Scientist: The target is a three-helix bundle dimerization domain-containing protein from Rhodococcus.

Target sequence: MTDNVPITARVPRRPPGEDEMLQIELVVARLVACFPAVASTDIDIAVRTAEKRFADAKIRAFVPLLIERAARRDLGDGFHAPRTERA

Starting nanobody, numbered sequentially: QVQLVESGGGLVQAGGSLRLSCAASGRTSGIVVMGWFRQAPGKERDIVAAIGRYTGRPYYADSVKGRFTISRDNAKNTVYLQMNSLKPEDTAVYYCNAITYDGGRGVLYDSWGQGTQVTVSS

Co-folded model of the target and the binder:
């Protein structure tokens, strides 16, 4: 068994709640690659801001895609994250 | 390639506590999630907990919520699992897992540690 097995072929299945968490991490990873001049902490803030729009969505399967589109739009429009000290 | 080194397993009485550690080394820049799975004899390997690299958000299996806490030290590429109020049914081999994202290929890969035995006696 190699260490680099694609997830879709994995025997242990990932439950929906863990999968949503993973999809959000992938959104941040993709935005970091797309916006190299933006600090990764600011990209995380843009994603968290977009998440609030969909916090109450009943159908969760599309939420990561909607978050990515909203965050990408905000970052493309010169998103201005607060400059205060953030964790 | 990512290498995962686990520590902290052992034998403990029911109600006791253990803390597992897992350090990642190698090509760690692509890691997006780290976590723990466990496998008891005759059972499938099931998720216990996971934590996101960028968001720091944890996920817990229902069976361990309130008893187990996952945390991460990003500077050390290390994940910890604090296991409190242990029960005999927590007895299993615990495996560290890391998910790596290859953005150039658009695919995800798992890396696994060799496992550490946790035995909870009643």
């Amino acid at each position: 068994m190699t260490d680099n097995v694609p997830i879709t072929a994995r025997v242990p299945r990932r439950p929906p709640g863990e999968d949503e968490m993973l999809q959000i991490e992938l959104v941040v990873a993709r935005l970091v690659a797309c916006f190299p001049a933006v600090a990764s902490t600011d990209i995380d803030i843009a994603v968290r801001t977009a998440e609030k729009r969909f916090a109450d969505a009943k159908i969760r399967a599309f939420v990561p895609l909607l978050i990515e589109r909203a965050a990408r739009r905000d970052l493309g429009d010169g998103f201005h994250a607060p400059r205060t000290e953030r964790a | 390639q990512v290498q995962l080194v686990e520590s902290g397993g052992g034998l403990v009485q029911a109600g006791g506590s253990l803390r597992l550690s897992c350090a990642a080394s190698g090509r760690t820049s692509g890691i997006v999630v780290m976590g723990w799975f466990r496998q008891a004899p005759g059972k499938e390997r099931d998720i216990v907990a996971a934590i996101g690299r960028y968001t720091g958000r944890p996920y817990y299996a229902d069976s361990v919520k309130g008893r187990f806490t996952i945390s991460r030290d990003n500077a050390k590429n290390t994940v910890y699992l604090q296991m409190n109020s242990l029960k005999p049914e927590d007895t299993a081999v615990y495996y560290c897992n890391a998910i790596t994202y290859d953005g150039g290929r658009g695919v995800l890969y798992d890396s696994w540690g060799q496992g550490t035995q946790v035995t909870v006696s009643s």

Colleague: Every structure and outcome here is computed, with no experimental confirmation.

Scientist: The first candidate makes V32R, Y54R, T55R and I99F in the binder. Val32 touches target Leu26, Tyr54 and Thr55 hydrogen-bond to target Glu25, and Ile99 meets target Ile7, Arg14 and Leu22. What happens?

Colleague: A large predicted loss, with no reliable binding pose. Three arginines may be too much bulk and charge near target Arg48.

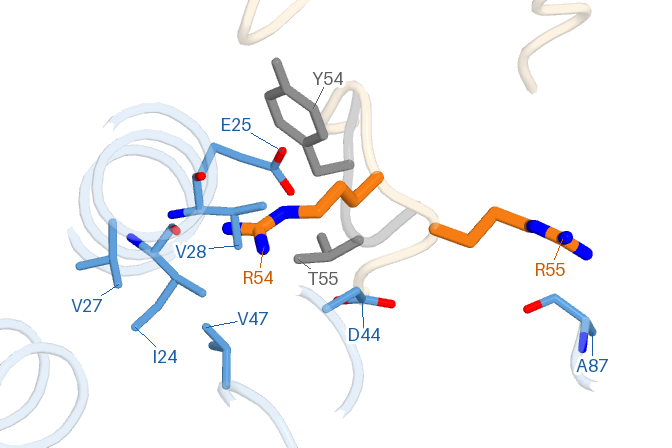
Binder Y54R and T55R overlaid on the starting pose near target Glu25 and Val28, with old side chains gray, new ones orange and target residues blue. Dashes in these pictures mark polar contacts in a single prediction; the text follows the consensus of the predictions, so the two can differ.

Scientist: What about T55L and I99V? Thr55 bonds to target Glu25 through both side chain and backbone.

Colleague: This scores above the start and becomes the baseline. Leu55 keeps the backbone bonds to target Glu25 and Arg48 and adds packing against Val28 and Arg48, while Val99 retains only target Leu22. Nonpolar packing may outweigh the lost hydrogen bond, though either substitution could be responsible.

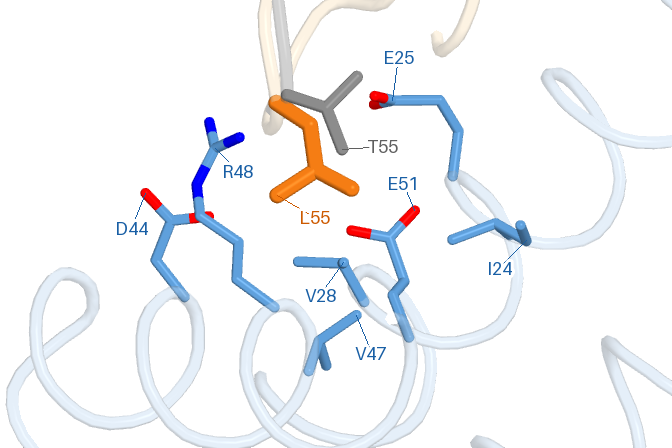
Binder T55L beside target Glu25, Val28 and Arg48.

Scientist: Next come G52R and Y101K. Gly52 grazes target Met21 and Glu25, and Tyr101 lies against target Leu26, Ala29 and Arg30.

Colleague: The candidate scores far below the baseline, without a dependable pose. Arginine may not fit the glycine's space, and lysine lacks the ring's broad surface.

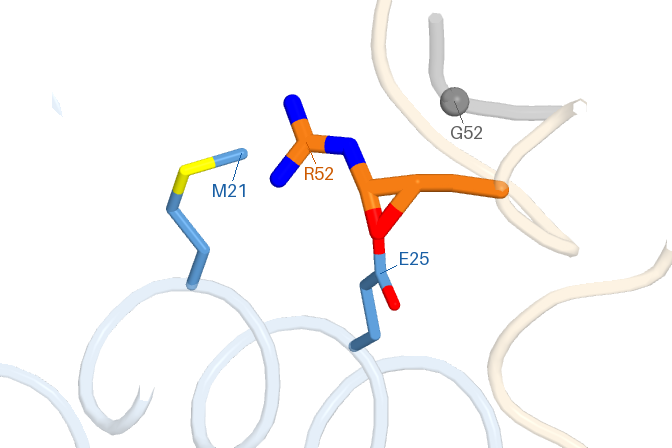
Binder G52R with target Met21 and Glu25.

Scientist: And R53S with R57K? Arg53's backbone bonds to target Glu25, while Arg57 pairs with target Glu51 but sits near the like-charged Arg48.

Colleague: Essentially no change, so the baseline stays. The backbone bond and salt bridge both survive, suggesting that neither needs arginine specifically.

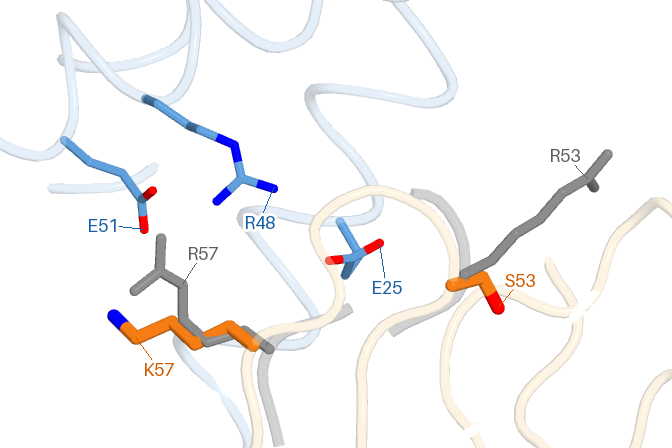
Binder R57K and R53S with target Glu25, Arg48 and Glu51.

Scientist: Take R53L and L108I. Arg53 offers that backbone bond, and Leu108 touches target Leu26 and pairs backbones with target Ile7.

Colleague: A predicted gain, and both are carried forward. Leu53 keeps the bond, while Ile108 retains Leu26 but loses Ile7. The contacts don't explain the improvement.

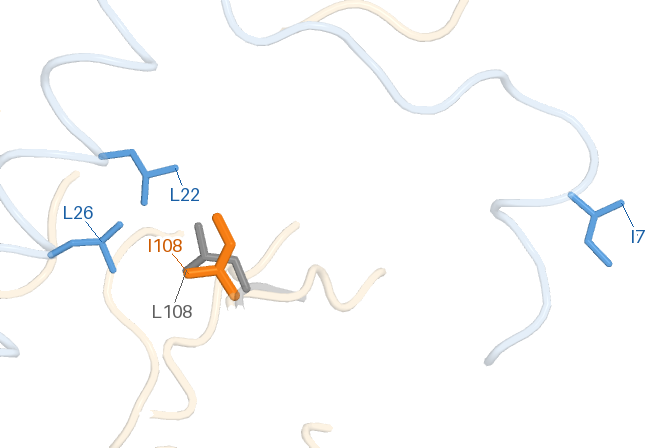
Binder L108I with target Ile7, Leu22 and Leu26.

Scientist: How about A50V, G52D, Y59N and Y101N? Ala50 and Gly52 skim target Met21, Tyr59 covers target Pro15, Gly17 and Glu18, and Tyr101 covers Leu26, Ala29 and Arg30.

Colleague: No convincing pose emerges, and the predicted loss is large. Removing two rings while enlarging two small residues probably spoils the fit.

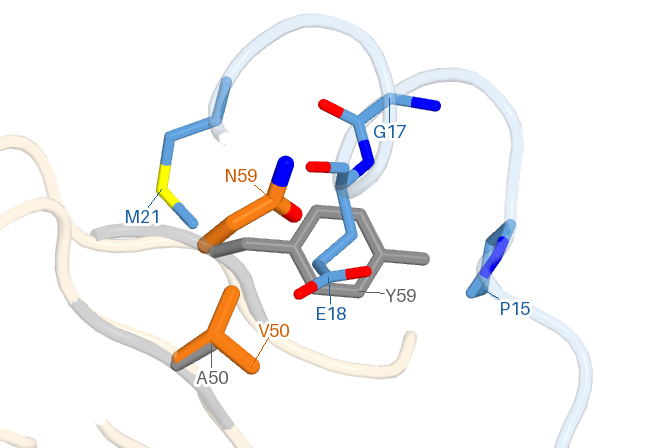
Binder Y59N and A50V overlaid on the baseline pose near target Pro15, Glu18 and Met21.

Scientist: What of V32I and I51V? Binder Val32 rests on target Leu26, and Ile51 hardly reaches target Met21.

Colleague: It scores level with the baseline and isn't kept. Ile32 adds target Leu22 and Glu25, and Val51 remains marginal, so extra contact need not help.

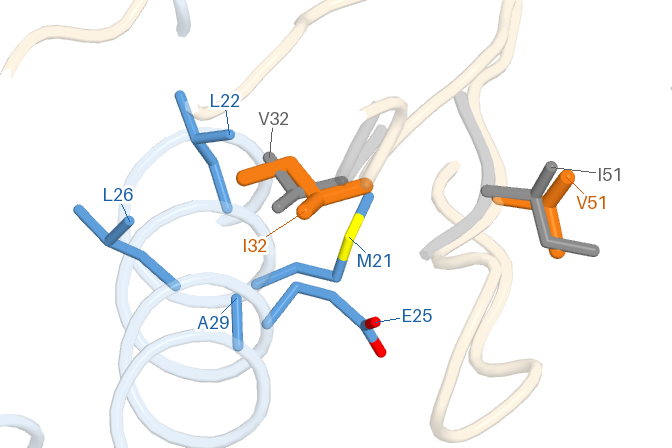
Binder V32I and I51V with target Met21, Leu22, Glu25 and Leu26.

Scientist: Now L55Q and Y101Q. Leu55 nestles against target Glu25, Val28 and Arg48, and Tyr101 spans Leu26 to Arg30 on the target helix.

Colleague: That falls below the baseline. Gln55 keeps its contacts and adds a hydrogen bond to target Asp44, but Gln101 reaches only Leu26. The new bond seemingly cannot repay the lost nonpolar surface.

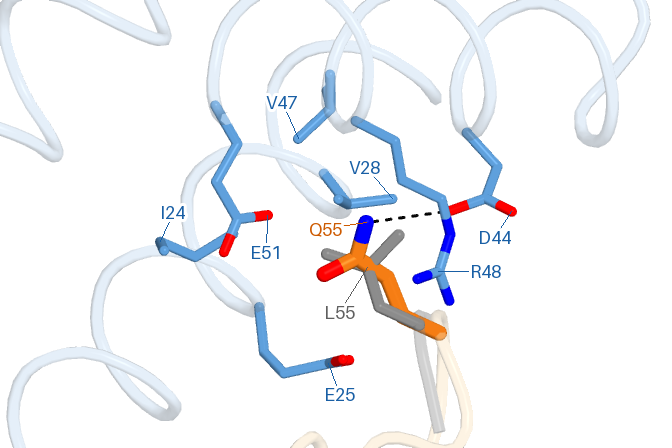
Binder L55Q with target Glu25, Val28, Asp44 and Arg48.

Scientist: Consider R57S, P58T, Y59W and G103P. Arg57 sits by target Glu51 and Arg48, Tyr59 covers target Pro15, Gly17 and Glu18, and Pro58 and Gly103 make no lasting contact.

Colleague: Together they give a predicted gain and form the new baseline. Ser57 trades the salt bridge and nearby repulsion for contact with target Met21, and Trp59 covers the same patch with a larger ring. Thr58 and Pro103 only brush the target. Charge relief, broader packing or a stiffer CDR3 could each contribute.

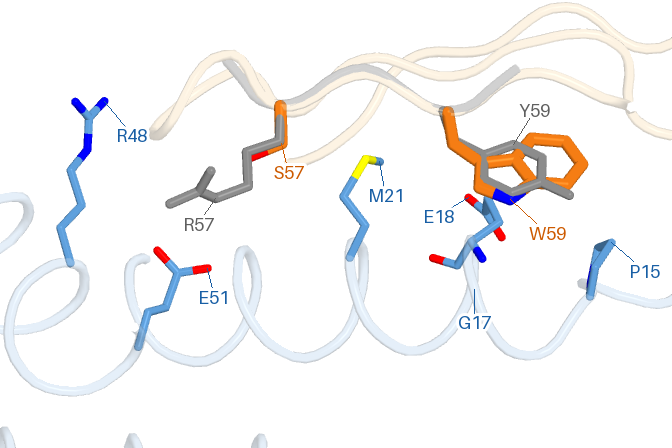
Binder Y59W and R57S with target Pro15, Glu18, Met21, Arg48 and Glu51.

Scientist: What do G52Y and L55N do? Gly52 lies close to target Met21 and Glu25, and Leu55 now also touches target Asp44.

Colleague: They score far below the baseline, with no trustworthy pose. Tyrosine may crowd the helix, while asparagine gives up leucine's nonpolar surface.

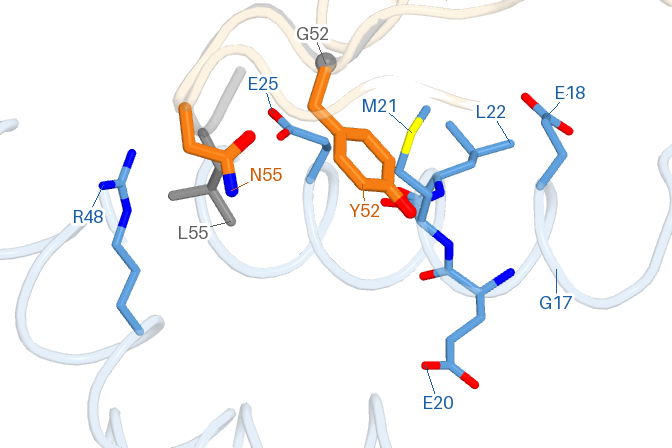
Binder L55N and G52Y overlaid on the baseline pose near target Met21, Glu25 and Arg48.

Scientist: And G52D with Y101P, replacing the glycine by target Glu25 and the ring on target Leu26, Ala29 and Arg30?

Colleague: The predicted loss is large, and the pose is uncertain. Aspartate could repel Glu25, and proline could distort CDR3 besides removing the ring.

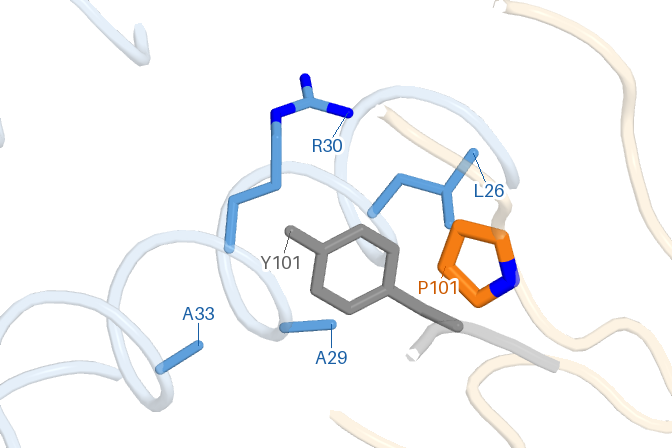
Binder Y101P overlaid on the baseline pose near target Leu26, Ala29 and Arg30.

Scientist: Suppose we take G52N and W59F, at that same glycine and the tryptophan over target Pro15, Gly17 and Glu18?

Colleague: Again far below the baseline, with no settled pose. Phenylalanine is still aromatic, so suspicion falls on position 52, although it never changes alone.

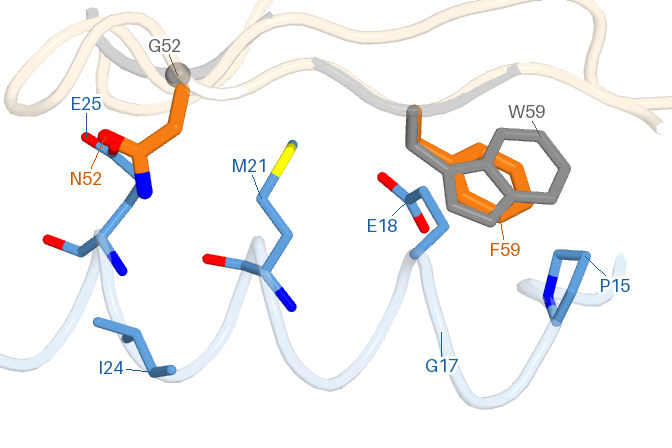
Binder W59F and G52N overlaid on the baseline pose near target Pro15, Glu18, Met21 and Glu25.

Scientist: Then I51V, N97T, Y101F and Y109I? Ile51 grazes target Met21, Asn97 hydrogen-bonds to target Arg14, Tyr101 covers its helical patch, and Tyr109 touches target Leu22.

Colleague: A predicted loss. Val51 and Phe101 preserve their contacts, but Thr97 and Ile109 disengage from the target, which is the likelier cause.

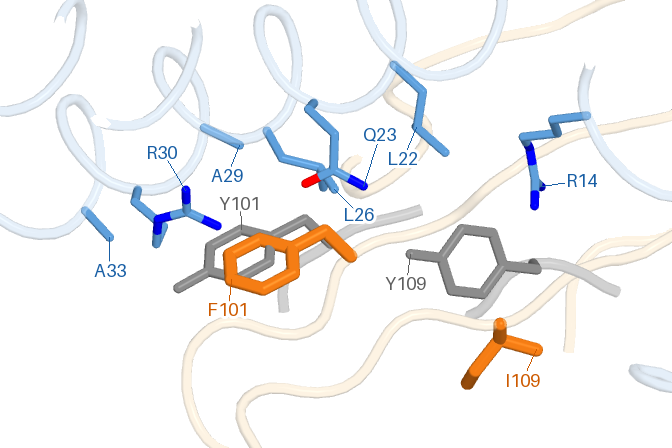
Binder Y101F and Y109I with target Leu22, Leu26, Ala29 and Arg30.

Scientist: What follows from S57R, V99F, Y101K and Y109I? Ser57 meets target Met21, Val99 and Tyr109 share target Leu22, and Tyr101 spans Leu26 to Arg30.

Colleague: It scores far below the baseline. Arg57 restores the salt bridge to target Glu51, but Phe99 touches target Arg14 instead of Leu22, Ile109 loses contact, and Lys101 keeps only Leu26. Asn97's bond also disappears. Weakened CDR3 packing probably outweighs the bridge.

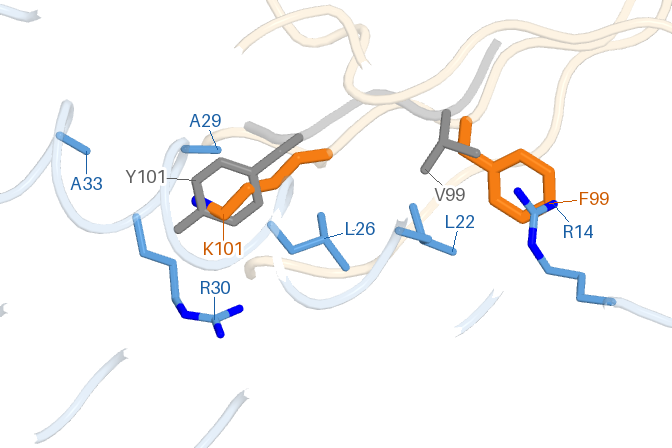
Binder Y101K and V99F with target Arg14, Leu22, Leu26 and Arg30.

Scientist: How do V32A, Y54W, W59Y and Y109W fare? Binder Val32 touches target Leu26, Tyr54 target Val28 and Ala29, Trp59 the Pro15 patch, and Tyr109 target Leu22.

Colleague: They bring a predicted loss. Ala32, Tyr59 and Trp109 keep their partners, but Trp54 leaves Ala29 for target Val32 and Ser40, and Leu53 loses its bond to target Glu25. The bigger ring may displace CDR2.

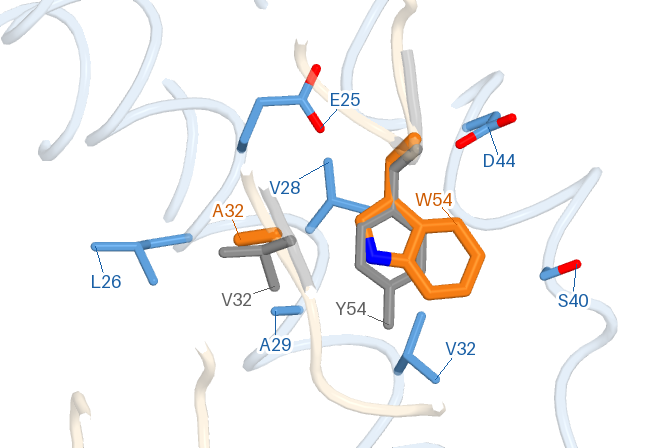
Binder Y54W and V32A with target Glu25, Leu26, Val28, Val32 and Ser40.

Scientist: What about Y54F and L55N? Both old residues touch target Val28 and bond to Glu25 through their backbones.

Colleague: This lands far below the baseline and lacks a credible pose. Phenylalanine removes only a hydroxyl, so the shorter, polar Asn55 is the stronger suspect.

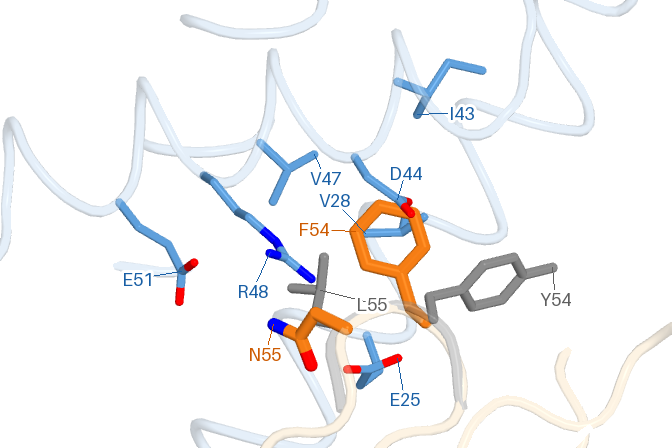
Binder Y54F and L55N overlaid on the baseline pose near target Glu25, Val28, Asp44 and Arg48.

Scientist: And G56L with W59L? Gly56 skims target Glu25, and Trp59 covers target Pro15, Gly17 and Glu18.

Colleague: A large predicted loss. Leu56 adds no real contact, Leu59 misses Pro15, and binder Val33 and Ala50 lose target Met21 and Glu18, respectively. The loop may need glycine's flexibility, the ring's coverage, or both.

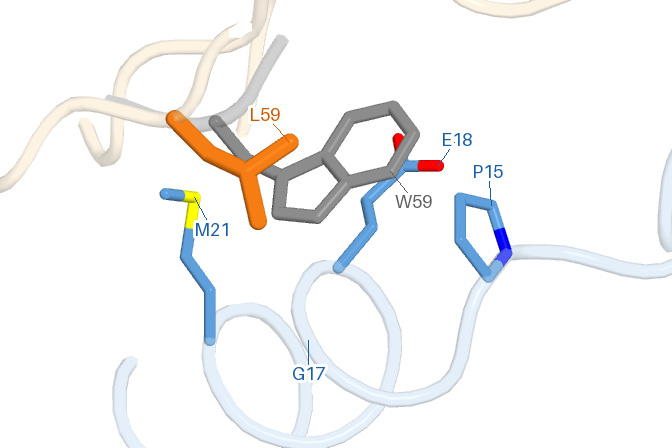
Binder W59L with target Pro15, Gly17, Glu18 and Met21.

Scientist: Which design comes out best overall?

Colleague: The one carrying R53L, T55L, R57S, P58T, Y59W, I99V, G103P and L108I. It scores far above the start, with a confidently predicted interface.

Final sequence: QVQLVESGGGLVQAGGSLRLSCAASGRTSGIVVMGWFRQAPGKERDIVAAIGLYLGSTWYADSVKGRFTISRDNAKNTVYLQMNSLKPEDTAVYYCNAVTYDPGRGVIYDSWGQGTQVTVSS

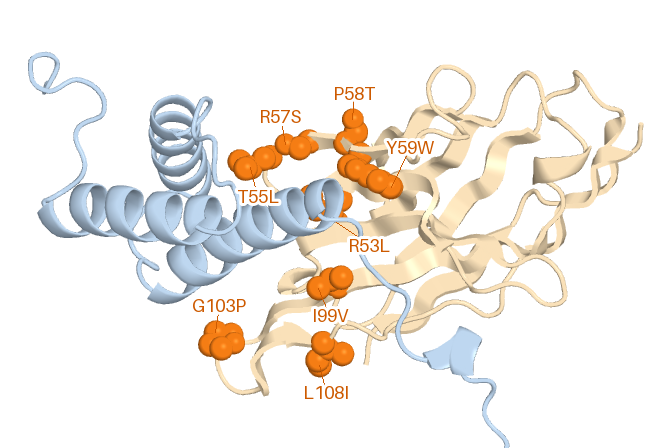
The final complex, target pale blue and binder pale orange, with side chains that differ from the start as orange spheres.

Scientist: So what does this target want from a binder?

Colleague: The predictions favor nonpolar packing along the target helix from Glu18 to Arg30, with the backbone of binder residues 53 to 55 bonding to target Glu25. They favor leucine at binder position 55 against target Val28 and Arg48, tyrosine at 54, and aromatic rings at 59 over target Pro15 and at 101 over Leu26 and Ala29. Binder Val33, Val99 and Tyr109 cover target Leu22, while Asn97 bonds to target Arg14.

They disfavor replacing binder Gly52 or perhaps Gly56, putting polar or charged side chains at 55, and removing the rings at 59 or 101. The salt bridge to target Glu51 appears dispensable. Since substitutions always come in groups, each single-position preference remains an inference.